A protein surface lined with aspartate and glutamate poses an awkward chemical problem. Its carboxylates attract positive side chains, but they are already comfortable in water, and a binder has to repay the cost of displacing that water. The site considered here, on a bacterial DUF47 domain-containing protein, mixes such acidic residues with amides and a few hydrophobic side chains, nearly all on helices.

The target sequence: MFRLIPREEKFFEFFEKAANNILEGARILVQMTEEGGANLQERWKRLEELEHVGDKITHQIIRELNRTFITPIDREDIHSLAVALDDVMDLIEASAARMSMYKIKQPTEEAGKLAHVILKSAEEIVKAVSSPERLDDVMEHCIEINRLENMADEISREAIADLFDKGHDPIDVIKWKEIYETMETTTDRCEDAANIVESLVLKST

The starting design, an arginine-rich minibinder of 74 residues: RRRRRRRSKRARRRAHLRELARRWLANGASPDSRAFRAIIGRLRSKRGRRILRSLARRGDIPFAHARFLLRAAQ

Co-folded model of the target and the binder:
Amino acid sequence: MFRLIPREEKFFEFFEKAANNILEGARILVQMTEEGGANLQERWKRLEELEHVGDKITHQIIRELNRTFITPIDREDIHSLAVALDDVMDLIEASAARMSMYKIKQPTEEAGKLAHVILKSAEEIVKAVSSPERLDDVMEHCIEINRLENMADEISREAIADLFDKGHDPIDVIKWKEIYETMETTTDRCEDAANIVESLVLKST
Amino acid sequence: RRRRRRRSKRARRRAHLRELARRWLANGASPDSRAFRAIIGRLRSKRGRRILRSLARRGDIPFAHARFLLRAAQ
Repeated sequence: MFRLIPREEKFFEFFEKAANNILEGARILVQMTEEGGANLQERWKRLEELEHVGDKITHQIIRELNRTFITPIDREDIHSLAVALDDVMDLIEASAARMSMYKIKQPTEEAGKLAHVILKSAEEIVKAVSSPERLDDVMEHCIEINRLENMADEISREAIADLFDKGHDPIDVIKWKEIYETMETTTDRCEDAANIVESLVLKST
Repeated sequence: RRRRRRRSKRARRRAHLRELARRWLANGASPDSRAFRAIIGRLRSKRGRRILRSLARRGDIPFAHARFLLRAAQ
């Protein structure tokens, strides 16, 4: 039961803000994998701004946690969720940073697929933290995020293997291996956040 | 700002599934529980089934309960 204590509601307001920030970042990352070329640095600059916004939200959560002496929700889980959400935003920005720094002109189909998995994971995170009282729906969102990470793992492994099968330019292999690994790690951190939310639901009942 | 845990994701997944199983067993192994649903969702993948079998071999869950979960996920 999530609605009994105002302090718990405030933490979920912060989590919702962090999740919506991640969602906007994921949308921009998808745009970058569709566009390539001319707008990479402008898109990356926007993501850098969103990463700073996410960092500020994380500091607000930690500050509120330090001001709250009695929390009915496990304090370690609040802190871990804040950190996990911050990591997701950081990795979205890191993926964009690599695309911009490596001057990617023609994004691969696989990068597009991975960015869309990140987008779908971000959507599920928003749903999970926006209506925390809907416990069964929250559980389904967390389960879906796990499925999405499994999908990203498969996509990235196949994409990396393909880099070595076709005599690609070694510089392109380095660039794309790093980009794919960063995007897959983003979904891994989304799964970490989902597991923490799942634990909070299980502990609250 | 720190980056962490890339090489430990397998360990994190195993630990989480182990915790779900412990909660499920502590609540009487009910198929109507949220812990059960979370386990079943993960067992729909080959990776999840592999982890559960590993937990059973290590003694983290009784073999009979692991078999029940695997059948329920079909």

All structures and outcomes below were predicted by a model, and none was measured in an experiment. Each design was made from the best one so far, called the reference, and compared with it.

In the starting model, the binder's first helix ran past target residues E184, D188, E191, D192, N195, E198 and L202. Its second helix met the target around L135, D136, M139 and E140 and also reached N195 and E198. From the third helix, binder R47 contacted target E149, N150 and D153.

The first design, R4L, was about as good a predicted binder as the reference. R4, near the beginning of the binder's first helix, had only grazed target V83, and the leucine made no lasting contact. There was apparently little to lose or gain here, and the starting design remained the reference.

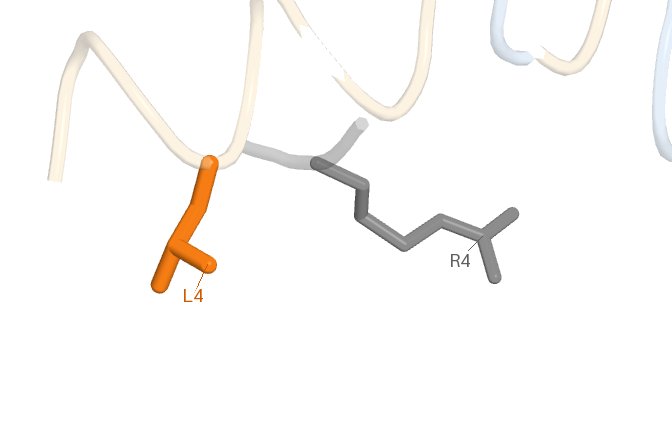
R4L, with the old binder laid onto the new pose and no target residue near enough to draw; in the close-ups, old side chains are gray, new ones orange and target residues blue. The close-ups each come from a single predicted structure, whose polar contacts are dashed; the text counts only contacts that most of the models share.

R12F with L20K gave a much poorer predicted binder. Both positions lie on the first helix, where R12 had formed salt bridges with target D188 and D192, despite the nearby positive charge of target R189, and L20 had brushed target E198 and L202. The variant could not be placed on the target with confidence, so its contacts are unknown. A phenyl ring cannot pair with aspartates, which makes R12F a plausible cause, but L20K may have contributed too.

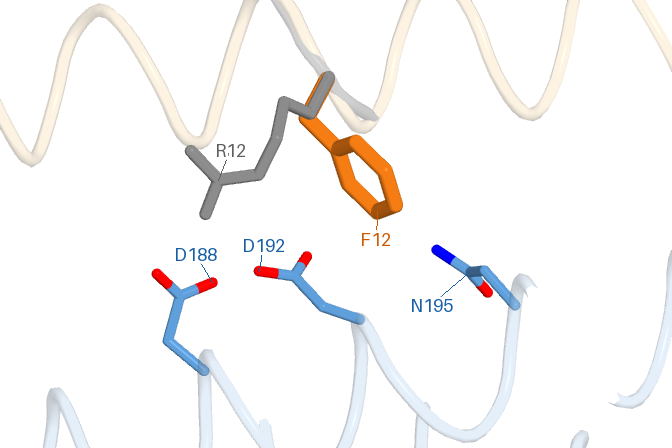
R12F beside target D188, D192 and N195, with the variant laid onto the earlier design's pose.

Combining R6M and K9R left predicted binding essentially unchanged. Neither arginine nor methionine at binder position 6 held on to the target. Further along the first helix, K9 had formed a salt bridge with target E184 and rested against D188; the arginine kept both interactions and paired its charge with D188 as well. Either positive side chain seemed acceptable there, but the added salt bridge brought no evident advantage, and neither mutation was kept.

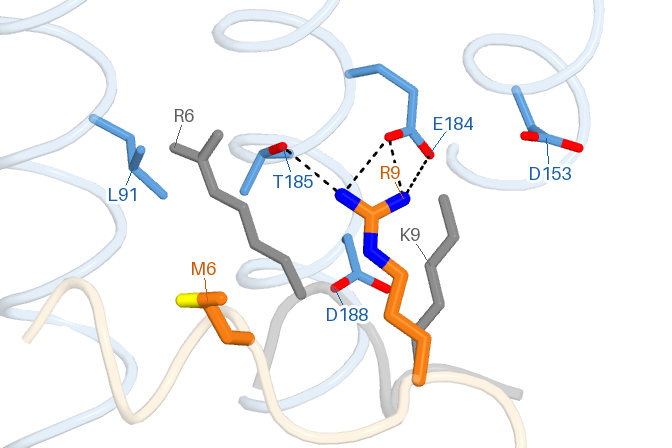
K9R and R6M, with target L91, D153, E184, T185 and D188.

The design carrying R34N and A35T, on the second helix, was a far poorer predicted binder. R34 had lain against target L135 and M139 while forming a salt bridge with D136. Arginine can do both jobs because its charge sits at the end of a long hydrocarbon stem. The short, neutral asparagine retained only the M139 contact. Threonine at position 35 skimmed target L202 much as alanine had, and binder R23 gained a hydrogen bond to the L202 backbone. The lost R34 interactions offer the simplest explanation, although the branched threonine could also have been a poor fit.

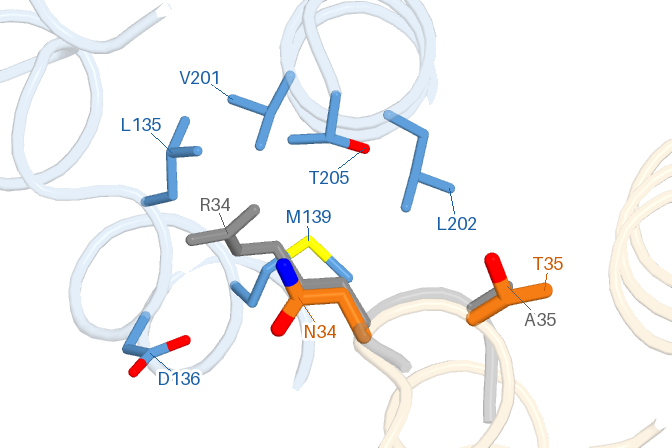
R34N and A35T among target L135, D136, M139, V201, L202 and T205.

R1V together with R37L also produced a poorer predicted binder, by a smaller margin. R1, at the binder's N-terminus, had formed salt bridges with target E51 and D90, whereas valine found no regular partner. R37, on the second helix, had paired with target D136 and E140 and donated a hydrogen bond to the D136 backbone; leucine merely brushed I143. Binder H16 gained a hydrogen bond to target N195, and binder R42 settled against N146, but these did not make up the difference. Both mutations removed charge pairs, so the loss cannot be assigned to either alone.

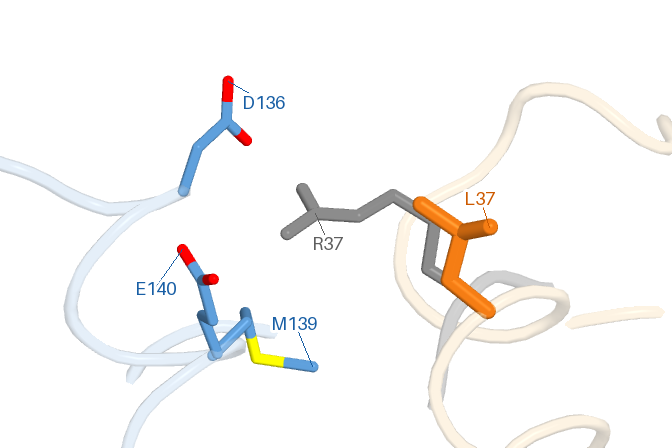
R37L near target D136, M139 and E140.

With R23L, the design was neither a better nor a poorer predicted binder. R23, on the first helix, had leaned on target L202 with its charge close to the similarly charged K203. Leucine preserved the L202 contact and removed that potential repulsion. The position evidently did not need a charge, but removing it earned no place in the reference.

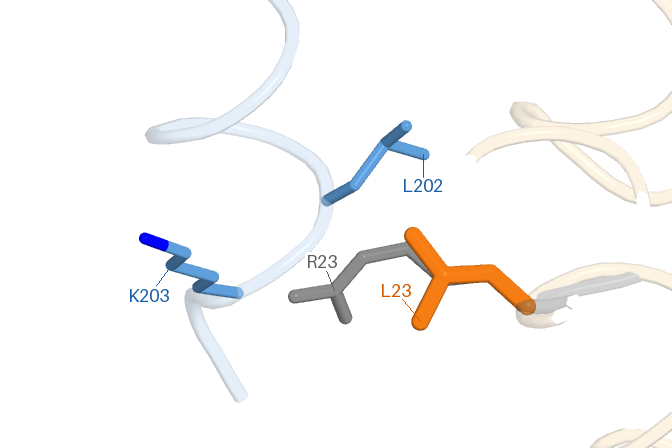
R23L next to target L202 and K203.

R2W made no appreciable difference to predicted binding. Neither the arginine nor the tryptophan at this early position of the first helix stayed in touch with the target. A large aromatic ring is unlikely to help without a surface to cover.

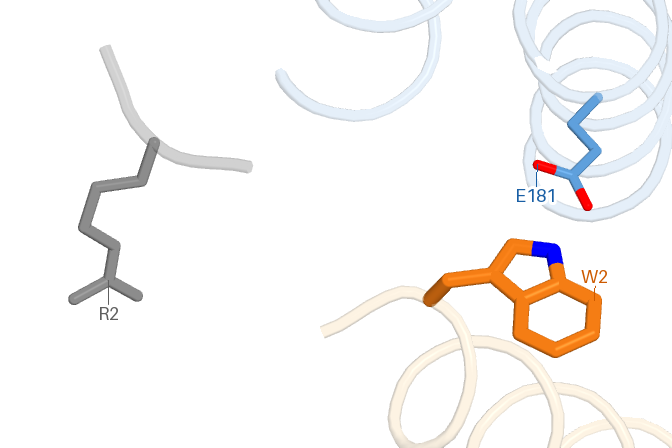
R2W and target E181, with the old binder laid onto the new pose.

Pairing H16Q with R23Y resulted in a much poorer predicted binder. H16, in the middle of the first helix, had rested on target N195 and hydrogen-bonded to E198, while R23 had contacted L202. No reliable bound arrangement emerged for the variant. Since position 23 had tolerated leucine, suspicion falls on the loss of histidine, whose rigid ring can present a flat face and a hydrogen bond together. Tyrosine is bulkier than leucine, however, and may have caused trouble of its own.

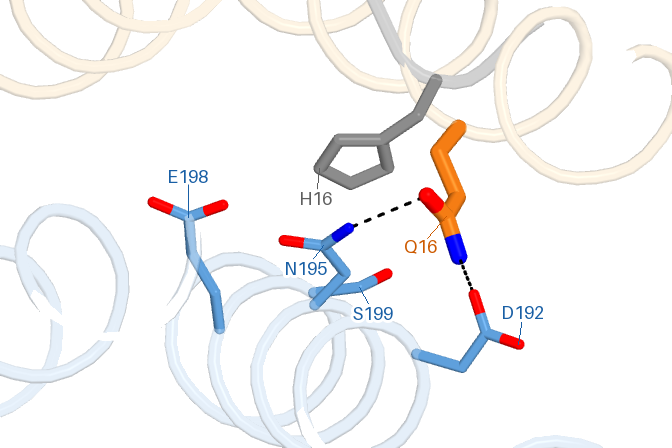
H16Q with target D192, N195, E198 and S199.

R12F, this time with R34Q, again yielded a far poorer predicted binder. The mutations removed the arginine that had paired with target D188 and D192 and the one that had spanned L135, D136 and M139. The model was unsure where this variant would sit, leaving no new contacts to interpret. Each position had now figured in another large loss, which suggests that these arginines mattered, though neither was ever changed alone. The starting design was still the reference.

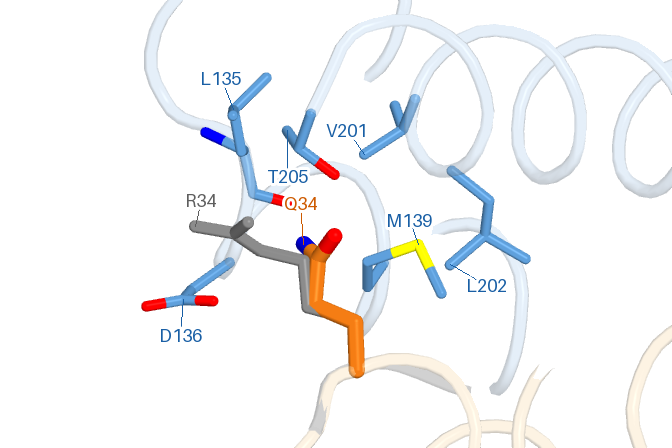
R34Q near target L135, D136 and M139, with the variant laid onto the earlier design's pose.

The R4K design was on a par with the reference as a predicted binder. Lysine kept the positive charge but did not maintain even the arginine's faint contact with target V83. Like R4L, this pointed to a position outside the working interface.

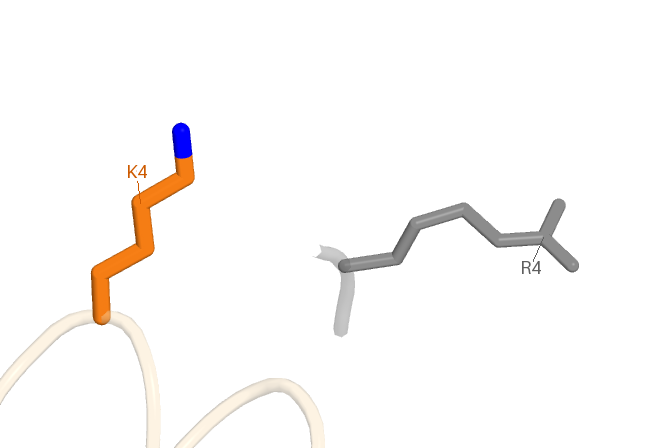
R4K, with the old binder laid onto the new pose and no target residue within drawing range.

R13K made a better predicted binder. On the first helix, R13 had formed salt bridges with target E149, D188 and E191, and lysine kept those with E149 and E191. Meanwhile, binder K9 gained a salt bridge with E149 and ceased to rest on D188. The contacts do not fully explain the gain, but lysine's compact charged tip may have fitted this cluster of acids more comfortably and allowed K9 to share E149. The R13K design became the reference.

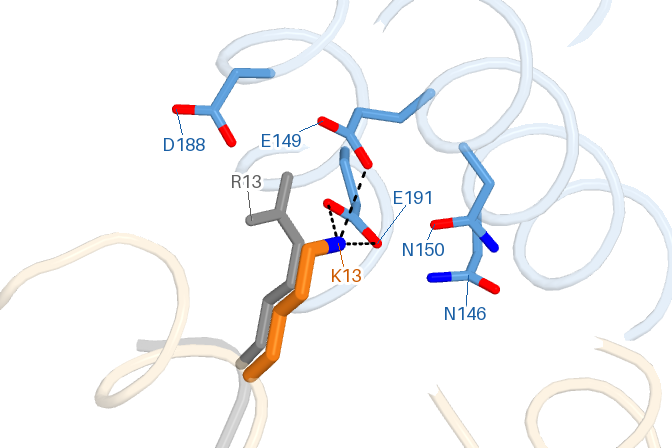
R13K among target N146, E149, N150, D188 and E191.

Adding A35L to that reference gave a poorer predicted binder. The alanine on the second helix had only just reached target L202, whereas leucine pressed against it. More hydrophobic contact would usually look favorable, so the contacts alone do not account for the result. Perhaps there was too little room for a larger side chain, an idea also compatible with the earlier design containing A35T. Alanine stayed.

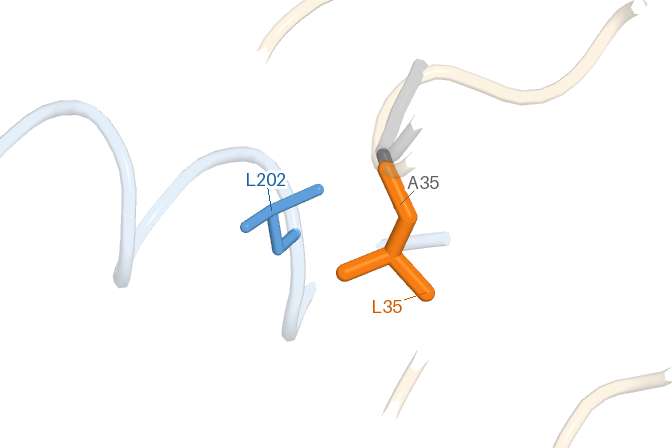
A35L beside target L202.

A38L left the design level with the reference as a predicted binder. A turn further along the second helix, A38 had made only glancing contact with target M139, I143 and E198. Leucine fitted against all of them and reached L202, while binder R37 gained contact with M139. However, binder R34 lost its salt bridge with D136, and binder R47 came close to the positive charge of target R157. These changes may have offset the improved packing, and the reference did not change.

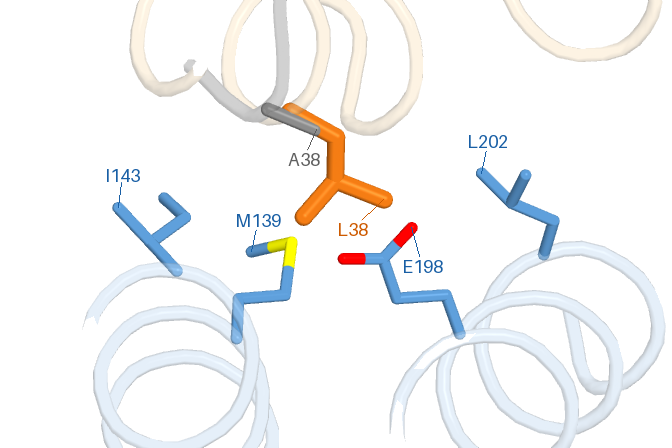
A38L with target M139, I143, E198 and L202.

The combination of H16K and R42Y was a much poorer predicted binder. Lysine at position 16 formed a salt bridge with target E198 but gave up the histidine's contact with N195. On the second helix, R42 had hydrogen-bonded to N195 and paired with E198; tyrosine did neither and lay against N146 instead. Elsewhere, binder K9, R34 and A38 gained some packing, but R23 left target L202, R37 lost its salt bridge with D136, and R6 lost one it had made with D192 in the current reference. Both mutations abandoned N195, which may have unsettled the wider interface, though their separate effects are unknown.

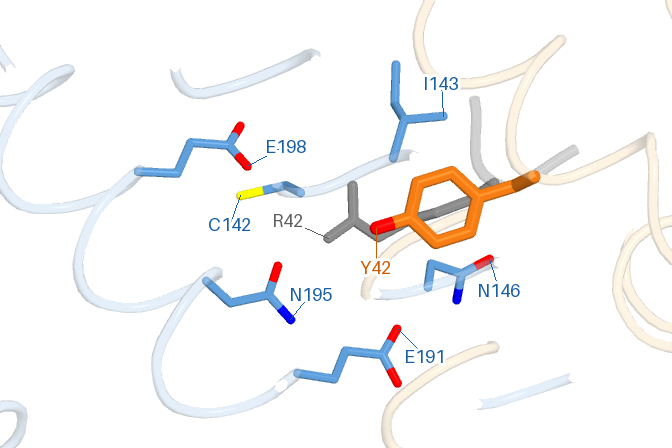
R42Y with target C142, I143, N146, E191, N195 and E198.

Introducing A38L and G41A together produced a better predicted binder. L38 again covered target M139, I143, E198 and L202. One turn along the same helix, G41 had scarcely met I143, and alanine's methyl group now sat against it. Binder R37 gained contact with M139, K9 returned to D188, and the salt bridge between binder R34 and target D136 survived. Because A38L alone had been neutral, G41A made the difference in this setting, though it may have needed the leucine beside it. Alanine probably filled a small gap, and it also favors a helix more than glycine does. Both mutations joined R13K in the reference.

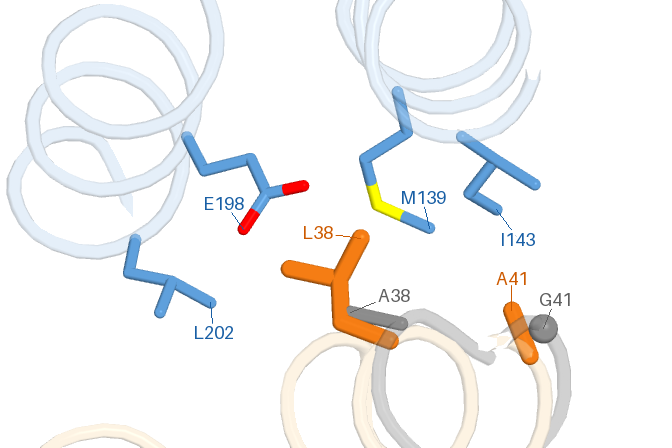
A38L and G41A with target M139, I143, E198 and L202.

The R2P design was a comparable predicted binder to this reference. As with tryptophan earlier, neither the old nor the new residue at position 2 engaged the target consistently. Proline disrupts the middle of a helix but is often tolerated at its start, which may be why it did no harm. It was not carried forward.

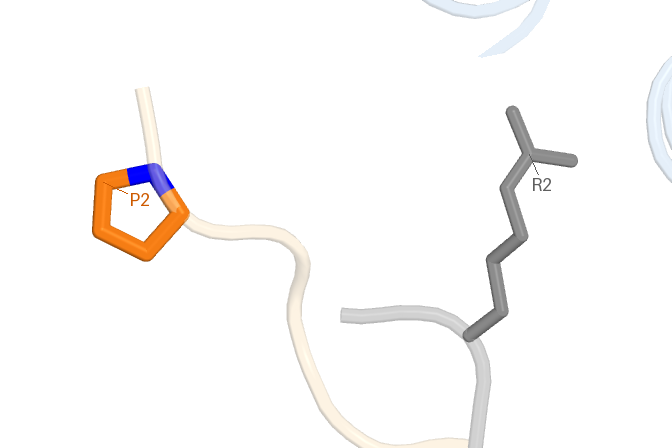
R2P, with the old binder laid onto the new pose and no target residue close enough to show.

The best design overall carried R13K, A38L and G41A. It was a far better predicted binder than the starting design, and its interface was modelled with confidence.

Its sequence: RRRRRRRSKRARKRAHLRELARRWLANGASPDSRAFRLIIARLRSKRGRRILRSLARRGDIPFAHARFLLRAAQ

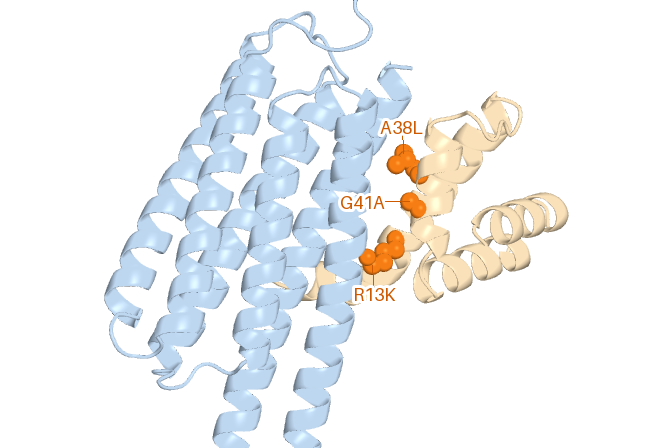
The whole final complex, with the target pale blue, the binder pale orange and the side chains changed by R13K, A38L and G41A as orange spheres.

For this target, the predictions favor positive side chains placed directly against the acids. On the binder's first helix, that means lysine or arginine at 9 near target E184 and D188, arginine at 12 for D188 and D192, and lysine in preference to arginine at 13 for E149 and E191. Binder R34 and R37 serve the region around target D136, M139 and E140, while H16 and R42 supply hydrogen bonds and charge around N195 and E198. Binder R47 also pairs with target E149 and D153, although it was never varied.

At the hydrophobic patch of target M139, I143 and L202, the predictions favor a close fit: leucine at binder position 38 together with alanine at 41, a small residue at 35, and arginine or leucine at 23. Positions 2 and 4 offered little to gain. The changes to avoid are added bulk at 35 and, on the evidence of paired mutations only, replacing H16 or exchanging the arginines at 12, 34, 37 and 42 for neutral side chains.